Biochemist: The target is the DUF4180 domain-containing protein from Ensifer, possibly a single domain of it.
Target sequence: MEQLVEIGNTRVLRCADEGGLLRVAGDANDFLGDAWAHSADMLAIPVTRLGPDFLNLSTRVAGEVFQKFVNYRMKCAIVGDISGALESSKALGDFVRETNKGNALWFVHDFDALRLKLASAA
Starting binder: SSKEERFKKIEKILRKYLSEDDIEFLRVIQGAPKNDAFFIRLIEFLREKGFSNKDILKVAKFFGLDKKKFYKLMKEVYGDDDEADEFLKEQ

Backbone model:
């Protein structure tokens, strides 16, 4: 089940491994509603919740989803192993590196990595 | 569905202030848990979008917030705001 975790000054909603998928930008609304109910500042979304087109940048799904989170002032971390997608897409690798330089939208290998990243920023 | 029919009742109010994307967001989050945290965020969101206090009350009541709890949460969001205090006294 989903779980609210406080790390430093950030209230992170750790989304469940099972549940509705982020297939299109509209699906972000369900995640945002759950974040509101938990007073979360950040959504930690496991890779198992991503729709099949999310990591294919040509579909623009990830960009549109992230823009929706930005519009509602919700930080987001995608949590899990995406090495398979990275091997088949240089563009995804570039996108992940650039996005991870910011403070709002991250790809992290696991939740412990997220915990370390947020703890060092506090 | 009955959820969709109910939502039509406040769409006229929402269209005074919100884009179609914002209205769809509120339509979807009708399914989220309706606790105090949810309503604080809802009131904050509506205030930021420029809703009048009267219209905030109407939308909050639609989402299931009773009038007594609305006054408590509105004070929490607005703090020591004279305009909000006067609105609450009139309700």
């Amino acid at each position: 089940m989903e779980q609210l975790v406080e790390i430093g000054n950030t209230r992170v909603l750790r989304c469940a491994d099972e549940g509705g998928l982020l297939r299109v930008a509209g699906d972000a609304n369900d995640f945002l509603g759950d974040a509101w109910a938990h007073s979360a500042d950040m959504l930690a979304i496991p890779v198992t919740r991503l729709g099949p087109d999310f990591l294919n940048l040509s579909t623009r799904v990830a960009g549109e989803v992230f823009q929706k989170f930005v519009n509602y002032r919700m930080k987001c971390a995608i949590v899990g192993d995406i090495s398979g997608a990275l091997e088949s897409s240089k563009a995804l690798g570039d996108f992940v590196r650039e996005t991870n330089k910011g403070n709002a939208l991250w790809f992290v290998h696991d939740f412990d990595a997220l915990r370390l990243k947020l703890a060092s920023a506090a | 569905s009955s959820k969709e029919e109910r939502f039509k009742k406040i769409e006229k109010i929402l269209r005074k202030y919100l884009s179609e994307d914002d209205i769809e967001f509120l339509r979807v989050i009708q399914g989220a848990p309706k606790n105090d945290a949810f309503f604080i965020r809802l009131i904050e969101f509506l205030r930021e979008k420029g809703f009048s206090n009267k219209d905030i009350l109407k939308v909050a009541k639609f989402f299931g917030l009773d009038k007594k709890k609305f006054y408590k949460l509105m004070k929490e969001v607005y703090g020591d705001d004279d305009e909000a205090d006067e609105f609450l006294k009139e309700q």
Everything said here about structure and binding comes from computation, and no affinity has been measured. Take the starting binder as the incumbent, the best design so far. Glu24 sits on its helix 2, at the fringe of the interface. What does p.Glu24Phe do?

Structural biologist: The variant is predicted to bind far more weakly, so the incumbent stays. Glu24 only grazes the target's Asn29, and Phe24 does no more. Elsewhere, binder Val28 loses its packing on target Asp30, and binder Arg41 loses a hydrogen bond to the backbone of target Ser39. Those losses go with the weaker prediction, but the contacts at position 24 itself don't account for so large a drop.

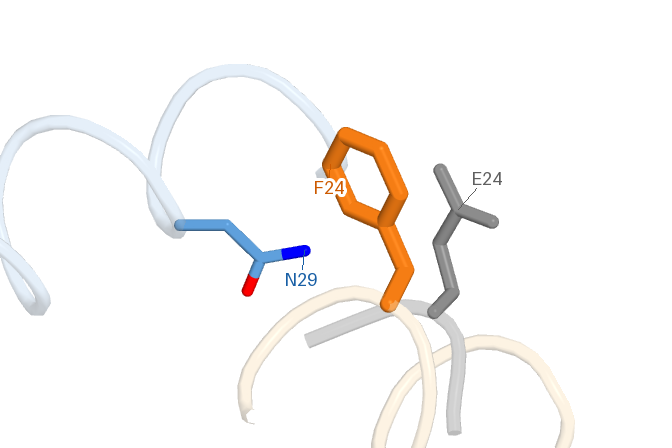
Close-up of p.Glu24Phe, with the old side chain in gray, the new one in orange and the target's Asn29 in blue. Throughout, dashed lines are the polar contacts of just the one model drawn; the text counts only contacts that most of the models share.

Biochemist: Now helix 3. Binder Ala37 lies near the target's Trp36, Ala37 and Ser39 without pressing on any of them. What about p.Ala37Met?

Structural biologist: It is predicted to bind worse, and the incumbent is kept. Met37 does gain packing on target Ser39, and binder Ala32 now packs on target Ala37. Helix 2 pays for it: Phe25 loses Asn29, Val28 loses Asp30 and Ile29 loses Gly33. A plausible reading is that the larger side chain disturbs the neighboring packing, so a new local contact doesn't mean a better interface.

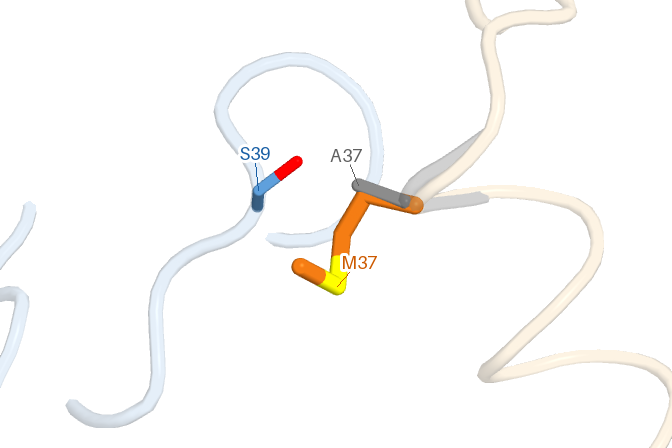
Close-up of p.Ala37Met, with the old binder laid onto the new pose and the target's Ser39 shown.

Biochemist: Stay on helix 3. Binder Arg41 packs on the target's Trp36 and Ser39, and its side chain hydrogen-bonds to the backbone of Ser39 and Ala40. Try p.Arg41Val.

Structural biologist: That variant is predicted to bind far worse, leaving the incumbent in place. The model doesn't settle on a reliable placement for it, so Val41's new contacts can't be read. What can be said is that valine is short and nonpolar and can't make arginine's side-chain hydrogen bonds. A hydrophobic residue probably suits this polar edge of the target poorly.

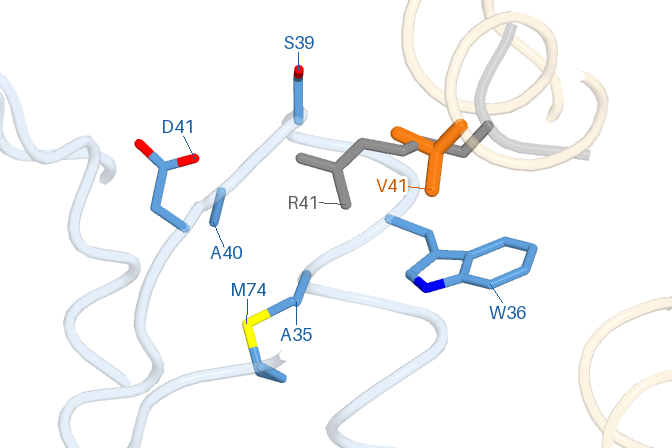
Close-up of p.Arg41Val, with the target's Ala35, Trp36, Ser39, Ala40, Asp41 and Met74 drawn.

Biochemist: And p.Arg41Pro, at the same position?

Structural biologist: Again the binding is predicted to be far weaker, and the incumbent is unchanged. Pro41 keeps packing on target Trp36 but loses Ser39 and both hydrogen bonds. The changes spread: binder Val28 loses Asp30, Ala32 loses Gly33, and Asn35 no longer hydrogen-bonds to the backbone of target Ala37. Binder Asp22 gains packing on Tyr72, which evidently doesn't compensate. Like valine, proline puts a nonpolar side chain at a polar edge, and it is also a residue that helices tolerate badly.

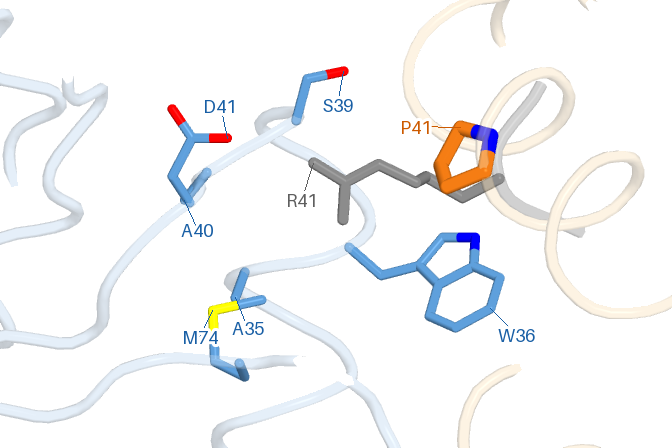
Close-up of p.Arg41Pro beside the target's Ala35, Trp36, Ser39, Ala40, Asp41 and Met74.

Biochemist: Back to helix 2. Binder Phe25 packs on four target residues: Asn29, Leu32, Trp36 and Tyr72. What happens with p.Phe25Gln?

Structural biologist: The variant is predicted to bind far more weakly, so Phe25 remains. No trustworthy placement emerges for the glutamine, and its contacts are therefore unknown. The likely cost is the aromatic ring: glutamine is polar and offers much less hydrophobic surface to Leu32, Trp36 and Tyr72.

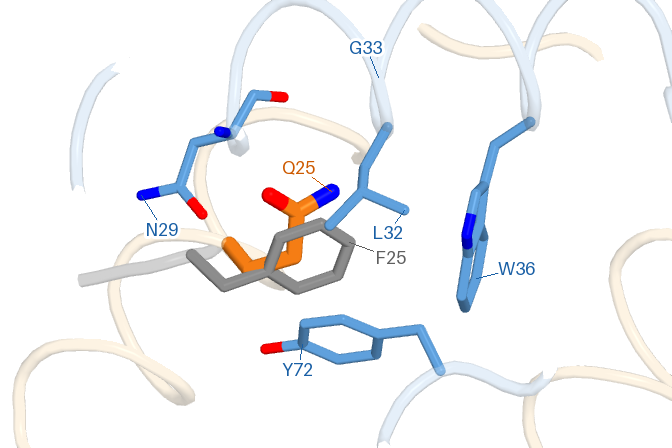
Close-up of p.Phe25Gln, with the target's Asn29, Leu32, Gly33, Trp36 and Tyr72 drawn.

Biochemist: Helix 3 has a phenylalanine too. Binder Phe38 packs on target Trp36. What about p.Phe38Gln?

Structural biologist: It is predicted to bind far worse, and the incumbent holds. Here too the model is unsure where the variant sits, so nothing firm can be said about Gln38's contacts. The simplest inference is that a polar side chain is a poor replacement for an aromatic one against tryptophan.

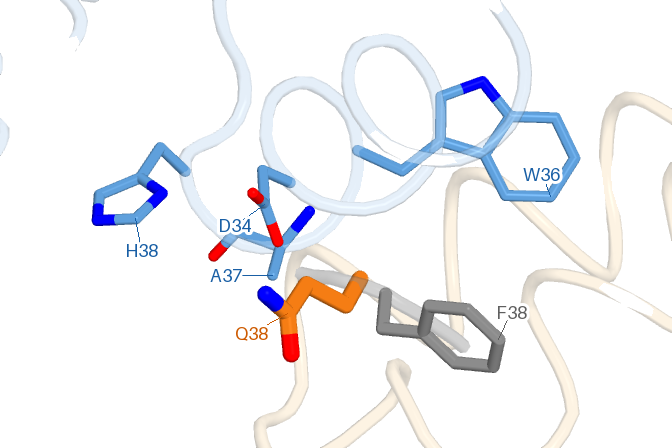
Close-up of p.Phe38Gln, laid onto the earlier design's pose, with the target's Asp34, Trp36, Ala37 and His38 drawn.

Biochemist: Return to position 24, where the incumbent's glutamate only brushes target Asn29. This time the charge is reversed: p.Glu24Arg.

Structural biologist: The variant is predicted to bind worse, though the drop is smaller than with phenylalanine, and Glu24 is retained. Arg24 touches Asn29 as lightly as before. Binder Ala37 gains packing on target Ala37, while binder Val28 loses Asp30, as it also does with Phe24. The direct contacts are nearly unchanged, so they leave the result largely unexplained.

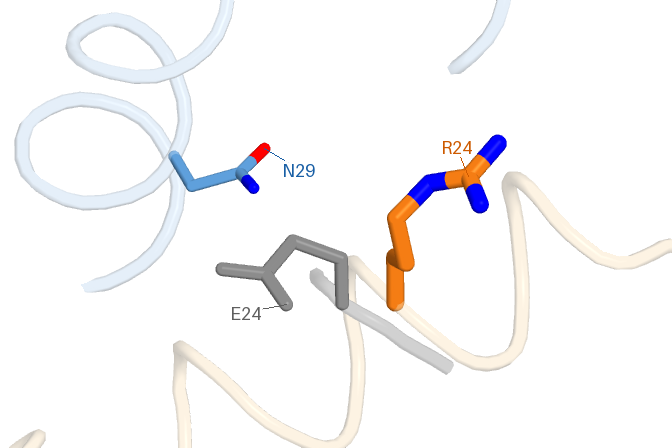
Close-up of p.Glu24Arg, with the target's Asn29 drawn.

Biochemist: Methionine is longer than valine and more flexible than proline. Does p.Arg41Met fare differently?

Structural biologist: No, this variant is also predicted to bind far more weakly, and Arg41 stays. Met41 still packs on target Trp36 but gives up Ser39 and the hydrogen bonds to the backbone of Ser39 and Ala40. Length alone doesn't rescue the position. Valine, proline and methionine share a nonpolar side chain, which is probably the wrong character here.

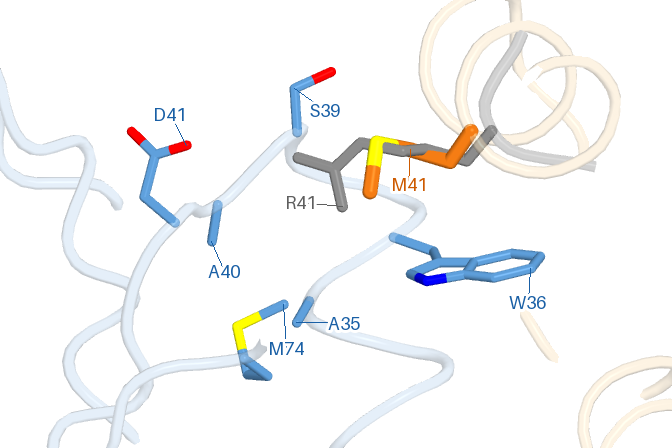
Close-up of p.Arg41Met, with the target's Ala35, Trp36, Ser39, Ala40, Asp41 and Met74 in view.

Biochemist: Near the start of helix 2, binder Asp21 lies at the margin, lightly touching the target's Lys68 and Tyr72. Consider p.Asp21Asn, which removes the charge and little else.

Structural biologist: For so small a substitution the effect is large: it is predicted to bind far worse, and the incumbent is unchanged. Residue 21 now makes a hydrogen bond to target Tyr72 through its own backbone, yet the prediction still falls. One likely factor is the loss of a negative charge close to the positively charged Lys68, although the contact there is slight to begin with.

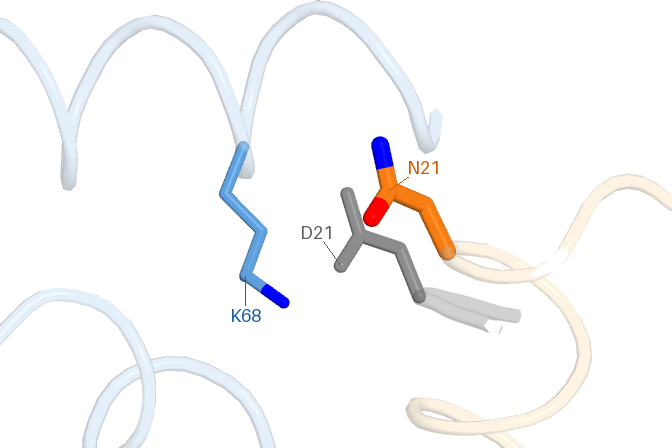
Close-up of p.Asp21Asn, with the target's Lys68 drawn.

Biochemist: Binder Leu42, on helix 3, is another residue that packs on target Trp36. What does p.Leu42Gln do?

Structural biologist: It is predicted to bind about equally well, so there is no reason to replace the incumbent. Gln42 still packs on Trp36, and no other contact changes. Unlike position 38, this one seems to accept a polar side chain, perhaps because glutamine is close to leucine in size and keeps the same contact.

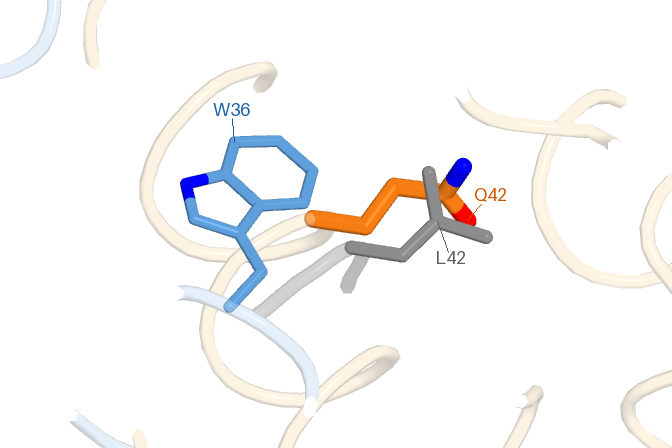
Close-up of p.Leu42Gln, with the target's Trp36 drawn.

Biochemist: Take Phe25 again, with its packing on Asn29, Leu32, Trp36 and Tyr72. If an aromatic ring matters there, what about a larger one, p.Phe25Trp?

Structural biologist: The variant is predicted to bind far more weakly, and Phe25 is kept. As with glutamine, no dependable placement is found, so the new contacts stay unknown. Tryptophan is aromatic, so aromaticity alone isn't enough. Its extra bulk may not fit the space that phenylalanine fills.

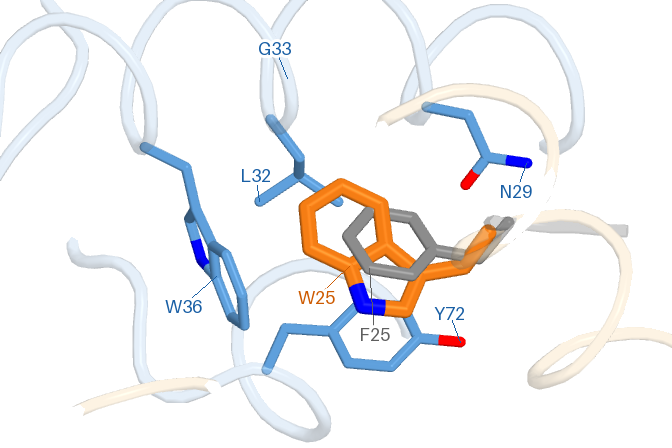
Close-up of p.Phe25Trp, with the target's Asn29, Leu32, Gly33, Trp36 and Tyr72 drawn.

Biochemist: Binder Ala32 sits toward the end of helix 2 and packs on target Gly33, with the acidic Asp30 and Asp34 nearby. Try p.Ala32Lys.

Structural biologist: This one is predicted to bind more tightly, and it becomes the incumbent. Lys32 keeps Gly33, adds packing on Asp30 and forms salt bridges with both Asp30 and Asp34. Two contacts are lost: binder Val28 on Asp30 and binder Pro33 on target Ala37. The gain plausibly comes from placing a positive charge between two negative ones. Every variant from here on carries Lys32.

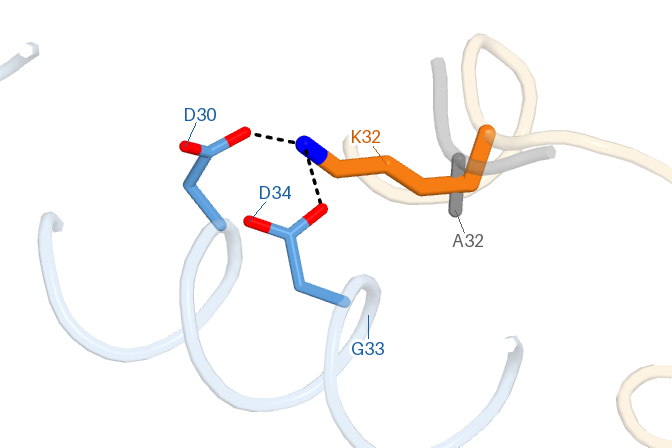
Close-up of p.Ala32Lys, with the target's Asp30, Gly33 and Asp34 drawn.

Biochemist: With Lys32 in place, look once more at Glu24, still barely in touch with target Asn29. What about p.Glu24Ala?

Structural biologist: The prediction is essentially level, so Glu24 is carried on. Ala24 touches Asn29 as faintly as glutamate does, and binder Ile29 loses its packing on Gly33 without a visible penalty. A small neutral residue is tolerated, so the glutamate's charge doesn't seem essential, at least with Lys32 present.

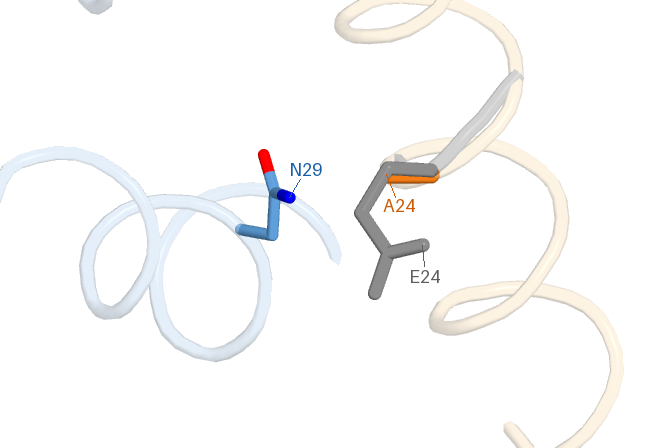
Close-up of p.Glu24Ala, with the target's Asn29 drawn.

Biochemist: In this incumbent, binder Phe38 touches target Trp36 only lightly. Asparagine is smaller and polar. What does p.Phe38Asn do?

Structural biologist: It is predicted to bind far worse, and Phe38 stays. Asn38 makes new hydrogen bonds, to the backbone of target Trp36 and to Ser39. Against that, Lys32 loses its packing on Asp30 and its salt bridge there, and binder Phe45 loses Trp36. As with glutamine, the polar replacement gives up an aromatic ring beside Trp36, and the added hydrogen bonds don't appear to make up for it.

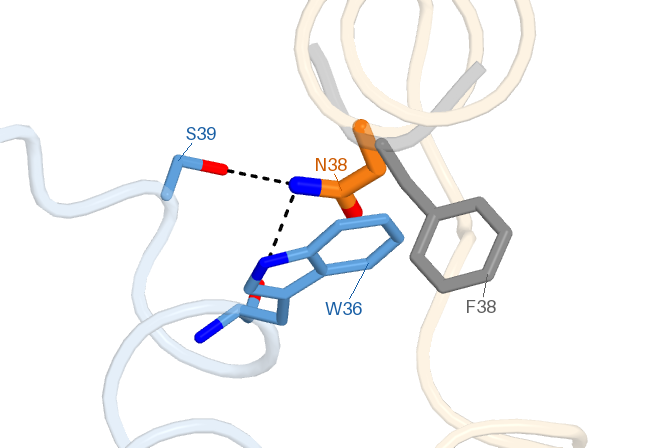
Close-up of p.Phe38Asn, with the old binder laid onto the new pose and the target's Trp36 and Ser39 drawn.

Biochemist: Now a residue far from the target: Glu83, on helix 6, makes no steady contact with it. What about p.Glu83Asp?

Structural biologist: The variant is predicted to bind about the same, and the incumbent is unchanged. Asp83 makes no steady target contact either. The substitution keeps the negative charge and shortens the side chain slightly, so a flat result is unsurprising.

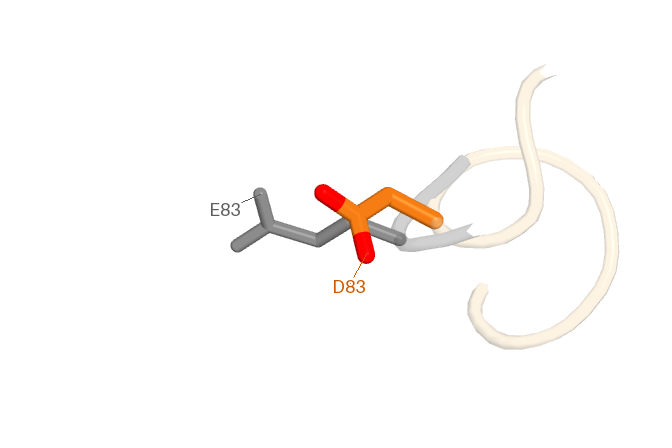
Close-up of p.Glu83Asp, where no target residue is close enough to be drawn.

Biochemist: Lys32 holds salt bridges with target Asp30 and Asp34. Reverse its charge with p.Lys32Glu.

Structural biologist: That is predicted to bind worse than the incumbent, so Lys32 is retained. Glu32 still packs on Gly33 and Asp34, but both salt bridges are gone and its negative charge now lies close to Asp34's. Repulsion between like charges is a reasonable explanation, and it fits the gain seen when lysine replaced alanine.

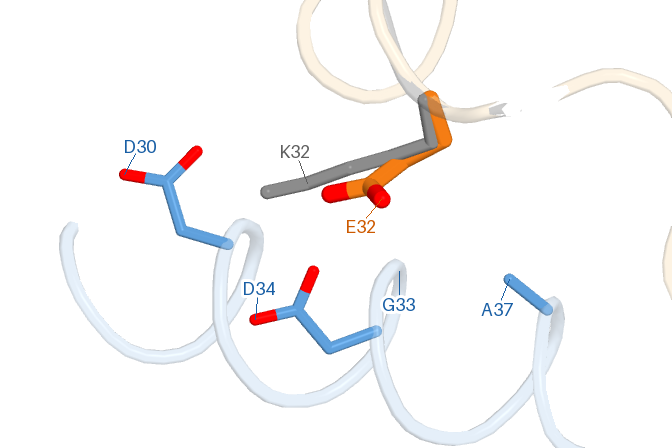
Close-up of p.Lys32Glu, with the target's Asp30, Gly33, Asp34 and Ala37 drawn.

Biochemist: In the current incumbent, Arg41 also has a salt bridge with target Asp41, besides its packing on Trp36 and Ser39 and its hydrogen bonds to the backbone of Ser39 and Ala40. What about p.Arg41Glu?

Structural biologist: It is predicted to bind about as well as the incumbent, which therefore stays. That is surprising, since Glu41 keeps only the packing on Trp36. The contacts don't explain the tie. It does suggest that losing arginine's polar contacts isn't sufficient to ruin the prediction, and that a charged, polar residue is tolerated where nonpolar ones are not. The caveat is that the nonpolar variants were judged without Lys32.

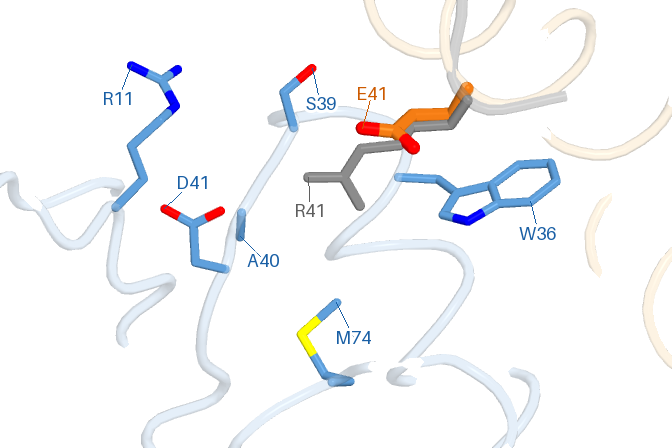
Close-up of p.Arg41Glu, with the target's Arg11, Trp36, Ser39, Ala40, Asp41 and Met74 drawn.

Biochemist: Leu42 accepted glutamine in the earlier background. Does it accept a longer, positively charged residue, p.Leu42Arg?

Structural biologist: The variant is predicted to bind more weakly, and Leu42 remains. Arg42 still packs on target Trp36, and binder Phe38 gains packing on target Ala37. Meanwhile binder Arg41 loses Ser39 and its salt bridge with Asp41. Since glutamine is tolerated, polarity alone is probably not the problem; arginine's added size or charge may be.

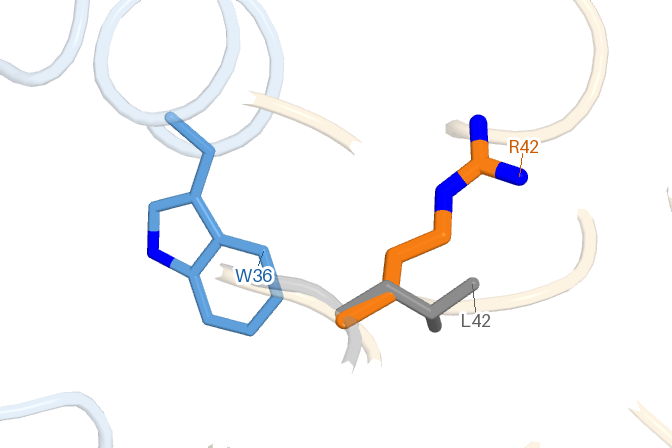
Close-up of p.Leu42Arg, with the target's Trp36 drawn.

Biochemist: Next to Lys32, in the loop after helix 2, binder Pro33 now only skims target Ala37. What does p.Pro33Ala do?

Structural biologist: It is predicted to bind better, and it joins Lys32 in the incumbent. Yet Ala33 makes no steady contact with the target, and no other contact is seen to change. The interface therefore doesn't explain the gain. An effect on the loop itself is possible, but the contacts can't show it.

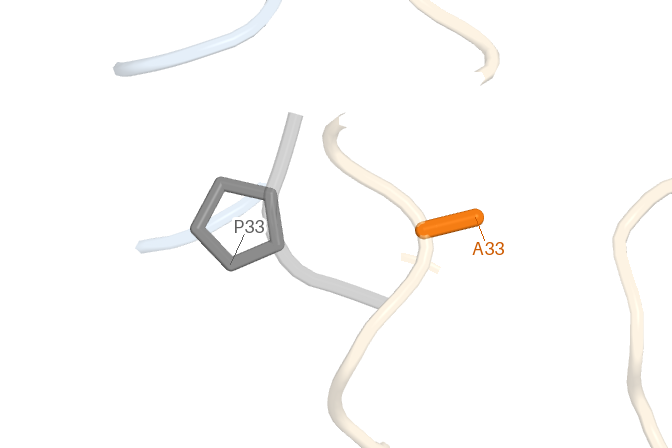
Close-up of p.Pro33Ala, with the old binder laid onto the new pose and no target residue close enough to be drawn.

Biochemist: Which design stands as the overall best, then?

Structural biologist: The one carrying p.Ala32Lys and p.Pro33Ala together, which is predicted to bind far better than the starting binder.
Best design: SSKEERFKKIEKILRKYLSEDDIEFLRVIQGKAKNDAFFIRLIEFLREKGFSNKDILKVAKFFGLDKKKFYKLMKEVYGDDDEADEFLKEQ

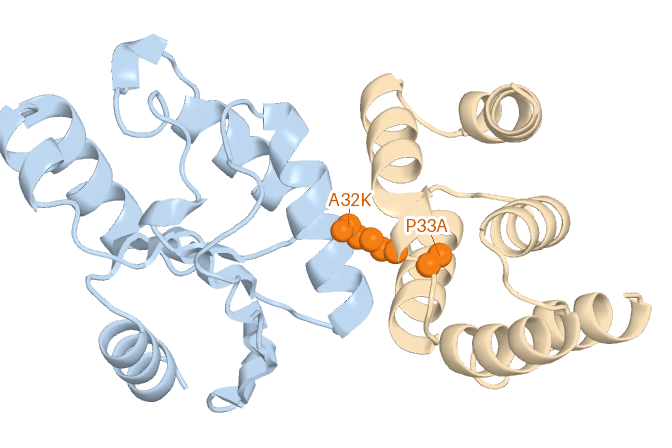
The whole complex, with the target in pale blue, the binder in pale orange and the side chains that differ from the start as orange spheres.

Biochemist: What does this target want from a binder?

Structural biologist: The predictions favor a hydrophobic center around target Trp36, framed by matching charges. Phe25 and Phe38 look hardest to replace. Position 25 favors phenylalanine itself, since both glutamine and the larger tryptophan are predicted to be far worse. Position 38 favors an aromatic ring over glutamine or asparagine. Position 42 needs to keep packing on Trp36; leucine and glutamine both serve, while arginine is disfavored. Ile29 and Phe45 also pack on Trp36, but they were never varied, so their importance is only suggested.

At position 32, the predictions favor a positive charge facing Asp30 and Asp34, and glutamate should be avoided. Aspartate at position 21, near Lys68, is preferred to asparagine. At position 41, arginine makes the most contacts and glutamate is tolerated, whereas valine, proline and methionine are best avoided. Asp22, Asn35 and Glu48 also make polar contacts, with Tyr72, the backbone of Ala37 and Arg73 respectively, but none of them was tested.

Around the edges, restraint is favored. Position 24 accepts glutamate or alanine but not phenylalanine or arginine, and position 37 prefers alanine to methionine. Alanine is favored over proline at position 33 for reasons the contacts leave open. The broader lesson is that an added contact is no guarantee of a better prediction: Met37, Asn21 and Asn38 each gain one, and each is predicted to bind worse.